Student: The target is a DUF4279 domain-containing protein from Pseudomonadota: MGLINRCEASIRLFGDDLIPEEVCRLFGHFPSKAWMKGYQYTTSSGATVLRKTGAWILDADLSETGDFDGQISQLLAQIPIGTDVWLELGKRFEIDIYCGWFMHGSSEGVAISPQSLLMLGERNIALSVEIYASFNDE

The starting design is an 80-residue minibinder: SIMSREEVIEAIQDIFIKAKSLANQAAADGDSKKTAEFLSLKSEVFKQFKDFIDSKDPNKREKMQIIIAKLRKKLKRIAN

Predicted structure:
């Protein structure tokens, strides 16, 4: 099994009616980032960004490289709500675990344990992966 | 002067994040006593957040400002 040198997972909720304070109260945790639909800000280049939906995002604490299963476990342990509550939230919000993978070479992979897959599946939490190719491969 | 609602929530979140970070550092150092103290503080800070957002007291911001100062002192005391 080829391992990505660094995996930074997040749990994310998106929805037009998302209120970050409500999610904080329900989850017992503050987010890394959150906003309501319609929030507007200006980038350093001067462009205006308008948030087209609400979001609540919590990043995993970085630990040892390649421990994706550990990051899933960590994120879910920090939000100790029941699976029935996760399923109700999924009716209102899009919910996923997101990971951006920065490839070191031209061929890499990661294994996800059956236990992690079960934990996500029973909560109806999607797994979203974005893979960034190495510049050295081109 | 009295902190705005947004300033209160930002201060509470800052203390929460610092307590969590210091608990992780204390655990890495093998200091189980400090680890437990920082985790207890983290839980207390979140309880204060919930009490604040649920409160209907018109003076809640002034009261929370005092609590924030006490929580910051406790954070520093544990860190020393």
């Amino acid at each position: 099994m080829g391992l990505i040198n660094r995996c930074e997972a997040s749990i994310r909720l998106f929805g037009d009616d998302l209120i970050p304070e409500e999610v904080c109260r329900l989850f017992g945790h503050f987010p890394s980032k959150a906003w309501m639909k319609g929030y507007q800000y200006t980038t350093s280049s001067g462009a205006t960004v308008l948030r087209k939906t609400g979001a609540w995002i919590l990043d995993a604490d970085l630990s040892e490289t390649g421990d994706f299963d550990g990051q899933i476990s960590q994120l879910l342990a920090q939000i100790p709500i029941g699976t029935d509550v996760w399923l109700e939230l999924g009716k209102r919000f899009e919910i996923d675990i997101y990971c951006g993978w920065f490839m070191h070479g031209s061929s890499e992979g990661v294994a996800i344990s059956p236990q992690s897959l079960l934990m996500l599946g029973e909560r109806n939490i999607a797994l979203s992966v974005e893979i960034y190719a190495s510049f050295n491969d081109e | 002067s009295i902190m705005s609602r947004e300033e209160v929530i930002e201060a509470i979140q800052d203390i929460f994040i610092k307590a969590k970070s210091l608990a992780n550092q204390a655990a890495a150092d093998g200091d189980s006593k400090k680890t437990a103290e920082f985790l207890s503080l983290k839980s207390e800070v979140f309880k204060q957040f919930k009490d604040f957002i649920d409160s209907k007291d018109p003076n809640k911001r002034e009261k929370m400002q005092i609590i924030i100062a006490k929580l910051r002192k406790k954070l520093k005391r544990i860190a020393n």

Where do they meet?

Tutor: Mainly at the target's loop from G28 to P31. Binder I12, Q13 and F16 in helix 1, and F46 and F49 in helix 2, gather around target F30. Polar contacts surround them: binder R5 and D54 pair with target E21 and R25, while binder K20 and N24 supply hydrogen bonds. Every structure here, and every gain, loss or tie, is a computational estimate rather than a measurement.

Student: What does F49V do to the binder's affinity for the target?

Tutor: It is predicted to lower it sharply. Binder F49 rests against target C24 and F30, and with valine no reliable complex emerges. The short, branched side chain probably cannot fill the ring's space. The start remains the parent sequence, our best design so far.

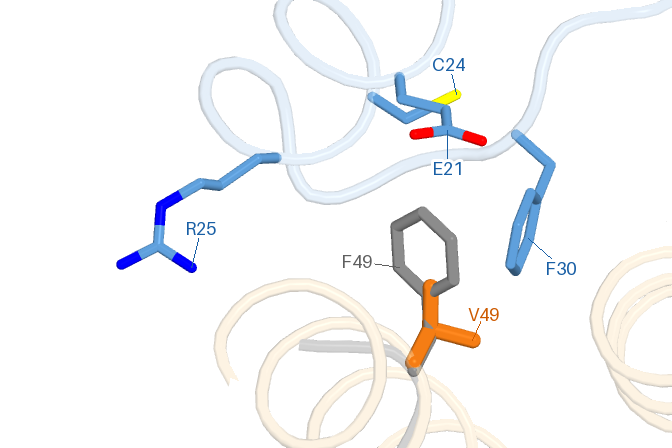
F49V laid onto the earlier design's pose, with the old side chain gray, the new one orange, and target E21, C24, R25 and F30 blue. The close-ups each come from a single predicted structure, whose polar contacts are dashed; some don't hold up in repeat predictions, and the text doesn't count them.

Student: What would you expect K50L to do to binding strength?

Tutor: I would expect it to strengthen binding greatly. In helix 2, K50 only grazes target R25, whereas leucine packs against it, plausibly removing charge repulsion and covering the arginine's hydrocarbon stem. Binder F46 also gains target R25 and binder I53 reaches target E21, though binder I12 leaves target F30. This mutant becomes the parent sequence.

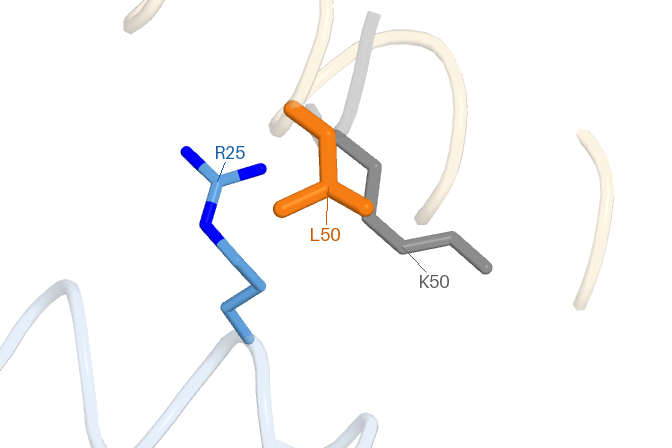
K50L beside target R25.

Student: Would the L50W mutant be preferred over the parent sequence?

Tutor: No, the parent is predicted to bind far better. Leucine's packing on target R25 gives way to an uncertain binding arrangement. Tryptophan may simply be too bulky here, so L50 stays.

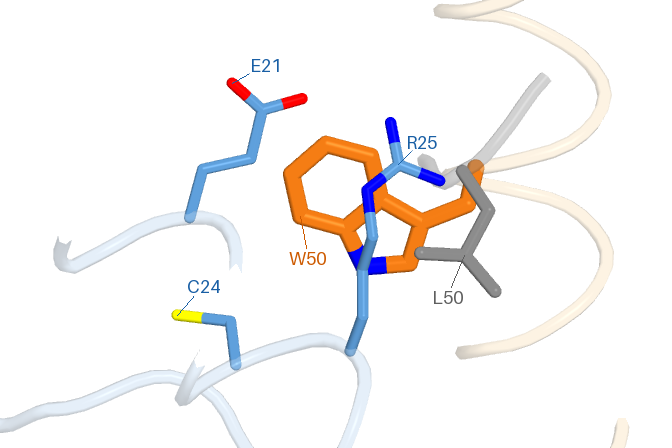
L50W with target E21, C24 and R25.

Student: Which direction does binding move with I17F and D29K together?

Tutor: Upward, in the prediction. In helix 1, I17 has no lasting contact, but phenylalanine reaches target H29, F30, P31 and L58. Binder position 29 stays off the interface either way. Binder I12 regains target F30, and binder F46 loses target R25. The new ring is a plausible cause, but this pair cannot separate the substitutions. Both enter the parent sequence.

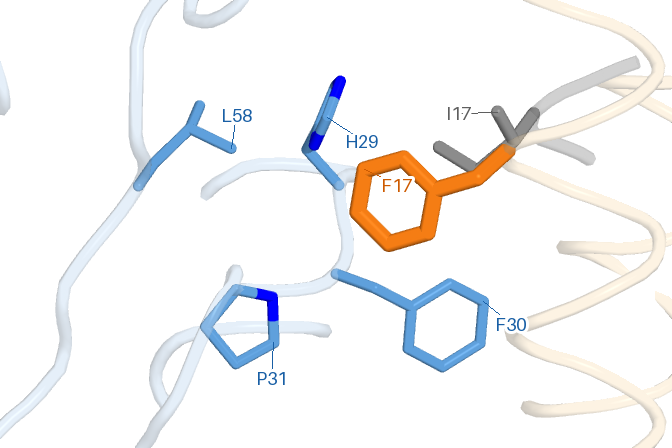
I17F with target H29, F30, P31 and L58.

Student: I'm tempted to drop F49Y with K63E. Would I miss a better binder?

Tutor: No, predicted binding is about the same, and neither is kept. Tyrosine holds target F30 but loses C24, while binder F17 loses target L58. Position 63, in binder helix 3, makes no steady contact with either charge.

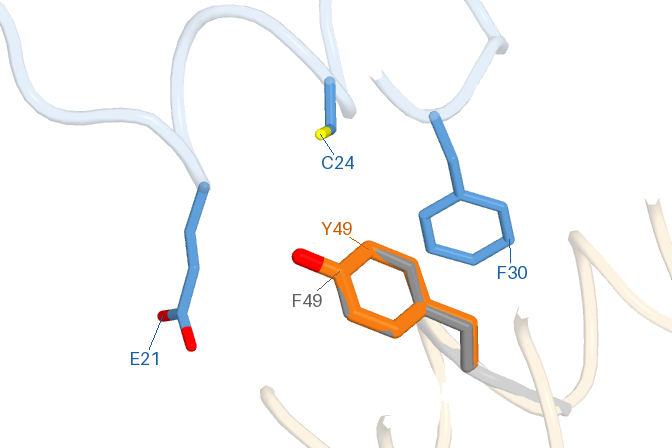
F49Y with target E21, C24 and F30.

Student: What do Q13R and F17L do to affinity?

Tutor: They lower the predicted affinity. Arginine keeps glutamine's packing on target F30 and adds a hydrogen bond to the target's P31 backbone. Leucine, however, merely brushes target H29, where phenylalanine covers a broad patch. That lost packing may outweigh the new bond.

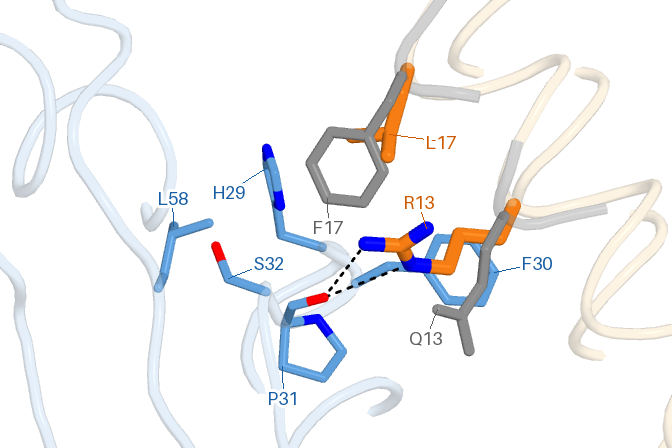
F17L and Q13R with target H29, F30, P31, S32 and L58.

Student: What would you expect from F16E with F49H?

Tutor: I would expect much weaker binding. In the parent sequence, F16 lies against target H29 and F30, and F49 against target C24 and F30. The mutant cannot be placed with confidence. Charged or polar groups probably suit this greasy surface poorly, though the blame cannot be divided.

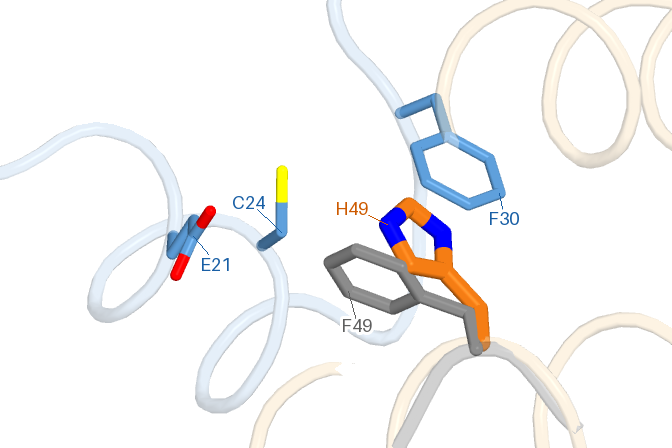
F49H laid onto the earlier design's pose, with target E21, C24 and F30.

Student: Would F46M with D54L be preferred over the parent sequence?

Tutor: No, the parent binds far better as modelled. Methionine retains target G28, H29 and F30 but loses C24. Leucine removes the salt bridge to target R25, and binder F17 slips off target L58. Either substitution could be responsible.

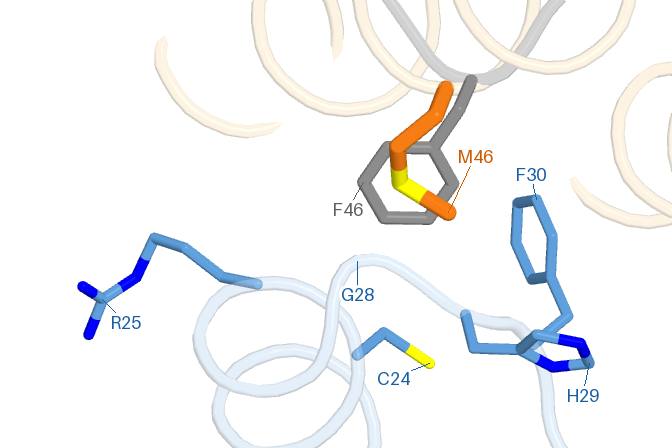
F46M with target C24, R25, G28, H29 and F30.

Student: Which way does binding move with F49Y alone?

Tutor: Nowhere; the prediction stays about flat, so F49 remains. Again the ring keeps target F30 and gives up C24, and binder F17 loses target L58. A six-membered aromatic ring seems to suffice, with the hydroxyl bringing no net benefit.

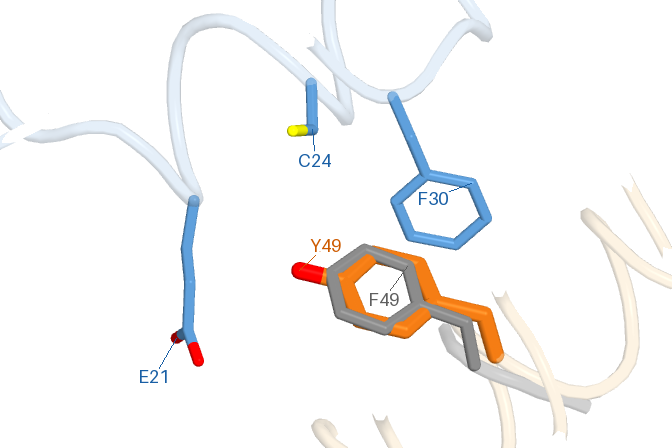
F49Y beside target E21, C24 and F30.

Student: If I drop Q13R with S40A, do I miss a better binder?

Tutor: No, it is expected to bind about as well, and neither is adopted. Arginine preserves the packing on target F30 and hydrogen-bonds to the backbone of target P31 and S32, but binder K20 loses its bond to target H29. Position 40, in binder helix 2, has no steady contact before or after. This tie points toward F17L as the trouble in the earlier pair.

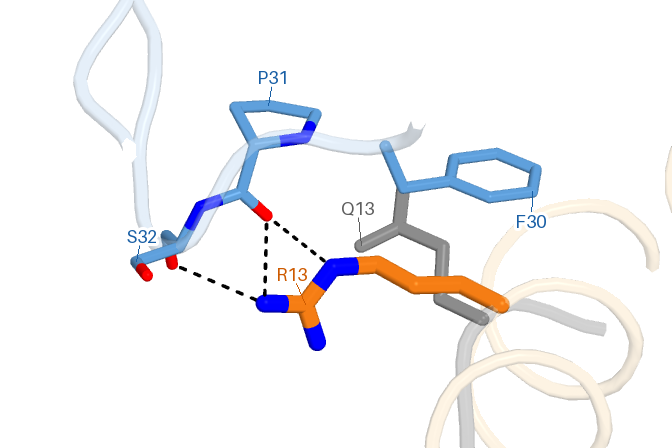
Q13R with target F30, P31 and S32.

Student: What does K20T do to affinity?

Tutor: It lowers the computed affinity. From helix 1, K20 lies along target H29 and hydrogen-bonds to both it and target Q78. Threonine hardly reaches Q78, and binder N24 also loses its bond to target D61. Lysine's length and amino group probably both help here.

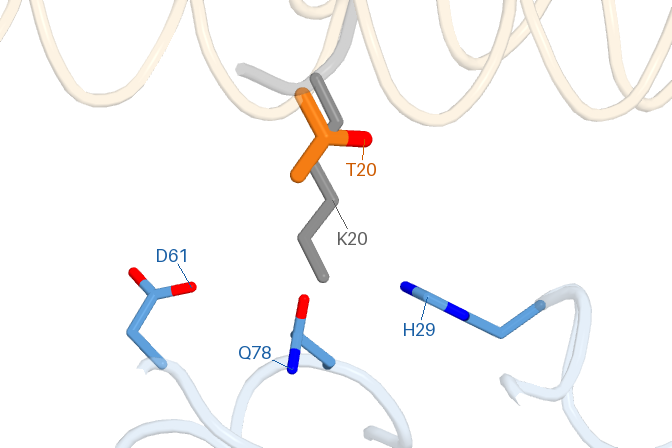
K20T with target H29, D61 and Q78.

Student: What would you expect D54A to do, if anything?

Tutor: Probably nothing to predicted binding, so D54 stays. Alanine gives up the salt bridge from helix 2 to target R25, which therefore seems dispensable. That casts suspicion on F46M in the earlier pair, although leucine at 54 need not behave like alanine.

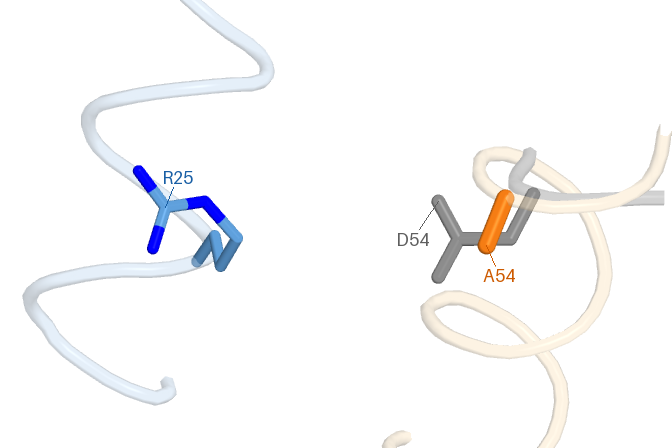
D54A beside target R25.

Student: Would F17V be preferred over the parent sequence?

Tutor: No, the parent is predicted to bind better. Valine maintains none of the ring's contacts with target H29, F30, P31 and L58. This single substitution supports a real role for F17: valine, like isoleucine and leucine, appears unable to span that patch.

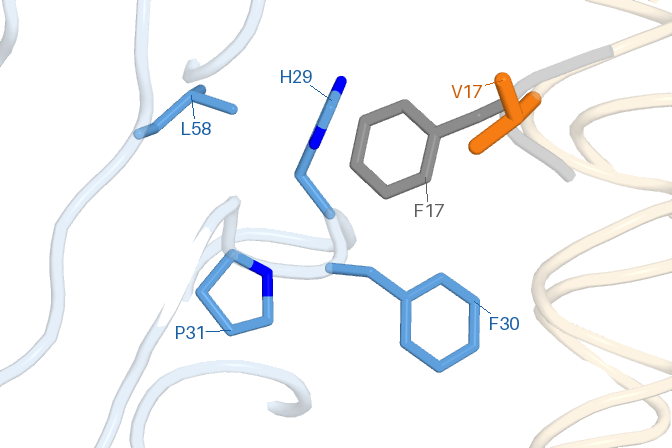
F17V with target H29, F30, P31 and L58.

Student: Which direction does binding move with R5A and F49L?

Tutor: Steeply downward, as computed. The parent's R5 forms a salt bridge with target E21, and its F49 covers target C24 and F30, whereas the mutant has no dependable placement. Leucine may be a poor stand-in for a flat ring, but losing R5 could also matter.

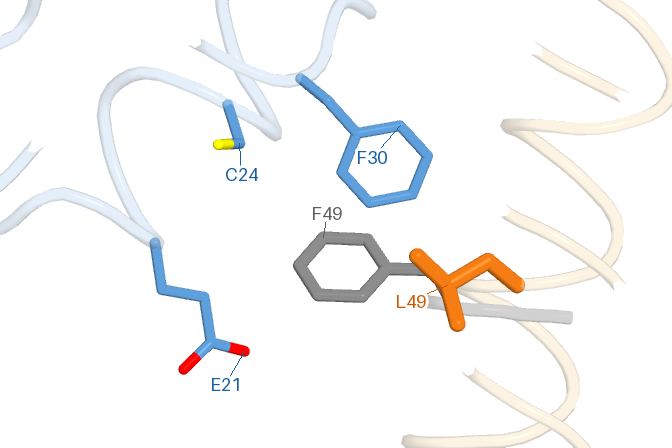
F49L with target E21, C24 and F30.

Student: Would leaving out F16H mean missing a better binder?

Tutor: No, predicted binding declines sharply. Histidine touches target H29 and F30 just as phenylalanine does, so the contacts don't explain it. One possibility is the cost of burying a more polar ring.

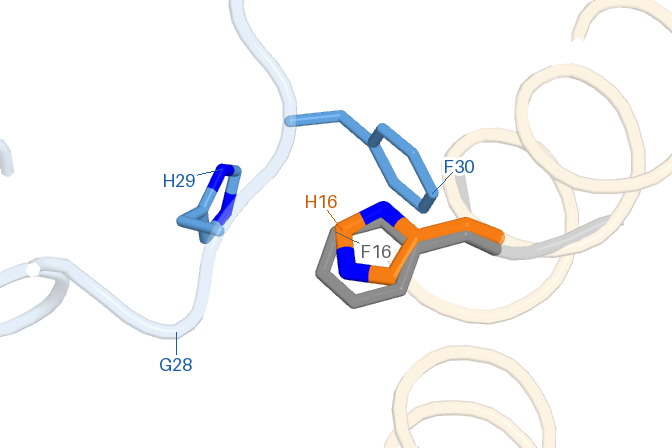
F16H with target G28, H29 and F30.

Student: What does F49Q do to affinity?

Tutor: It greatly lowers the modelled affinity. Glutamine keeps target F30 but loses C24, and binder K20 loses its hydrogen bond to target H29. Since tyrosine gives up C24 harmlessly, the missing aromatic surface is the likelier cause.

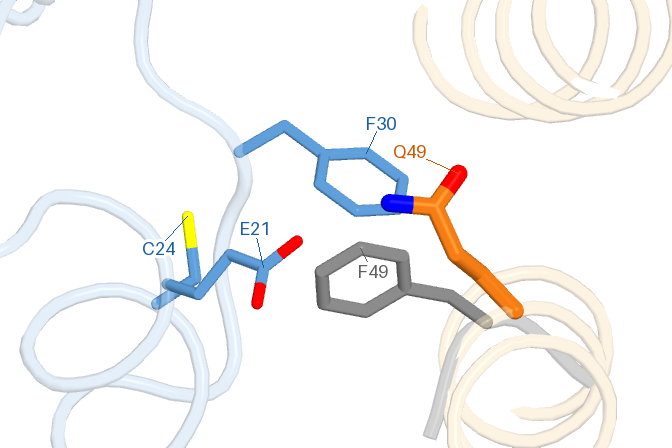
F49Q with target E21, C24 and F30.

Student: What would you expect I12Y with L50M to do?

Tutor: I would expect them to weaken binding. Binder position 12 still meets target F30, and position 50 still meets target R25, so the contacts offer no explanation. Either the larger tyrosine or the more flexible methionine might fit less well.

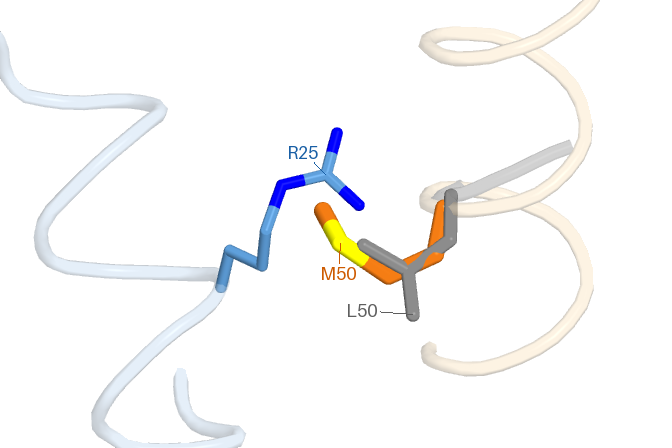
L50M beside target R25.

Student: Would F16L with F46D be preferred over the parent sequence?

Tutor: No, the predictions favor the parent by a wide margin. Its two rings together cover target C24, G28, H29 and F30, and without them no convincing complex appears. Lost packing and a charge facing nonpolar surface may both contribute.

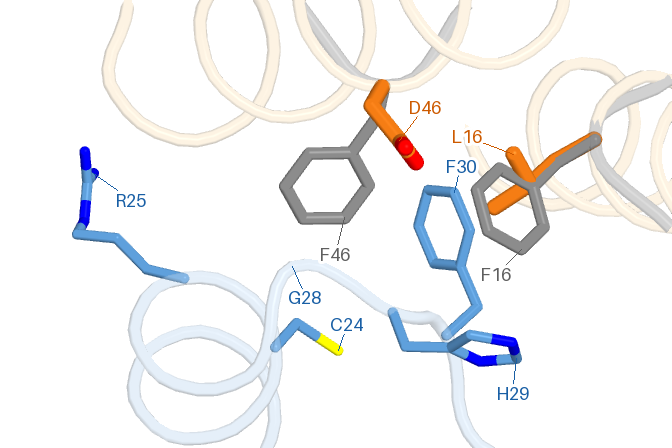
F46D and F16L laid onto the earlier design's pose, with target C24, R25, G28, H29 and F30.

Student: Which way does binding move with N24K and F49V?

Tutor: Far downward, by prediction. In the parent sequence, N24 in helix 1 hydrogen-bonds to target D61, and F49 sits against target C24 and F30. The mutant's position on the target is unresolved. F49V alone is very damaging in the starting design, so this says little about N24K.

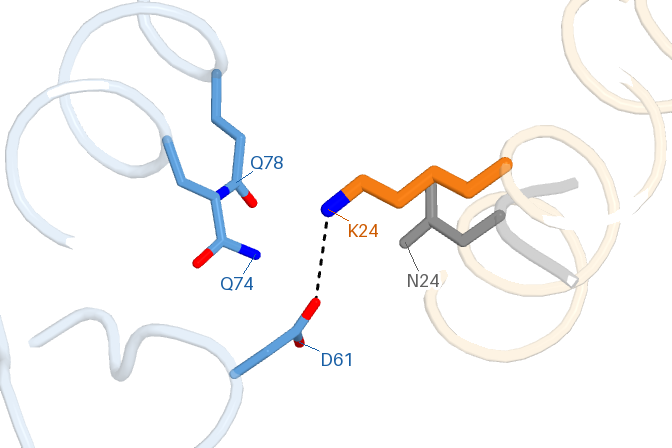
N24K with target D61, Q74 and Q78.

Student: Which design is best overall?

Tutor: The one carrying I17F, D29K and K50L: SIMSREEVIEAIQDIFFKAKSLANQAAAKGDSKKTAEFLSLKSEVFKQFLDFIDSKDPNKREKMQIIIAKLRKKLKRIAN

Its interface is modelled with confidence, and it is predicted to bind far better than the start.

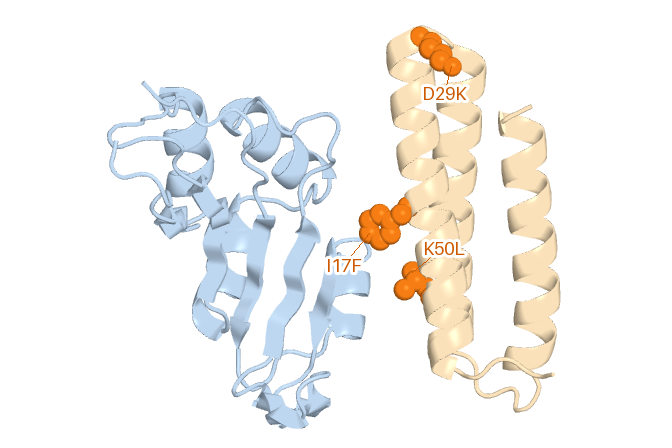
The whole final complex, with the target pale blue, the binder pale orange, and side chains that differ from the start as orange spheres.

Student: So what does this target want from a binder?

Tutor: The predictions favor aromatic rings around target H29 and F30: phenylalanine at binder positions 16 and 17, phenylalanine or tyrosine at 49, and probably phenylalanine at 46, which changes only in pairs. They also favor binder L50 against target R25, and binder K20 reaching target H29 and Q78. The salt bridge from binder D54 appears optional, and extra backbone bonds from binder R13 bring no evident gain. On the binder, they argue against histidine at 16, aliphatic side chains at 17, threonine at 20, valine or glutamine at 49, and lysine or bulky tryptophan at 50.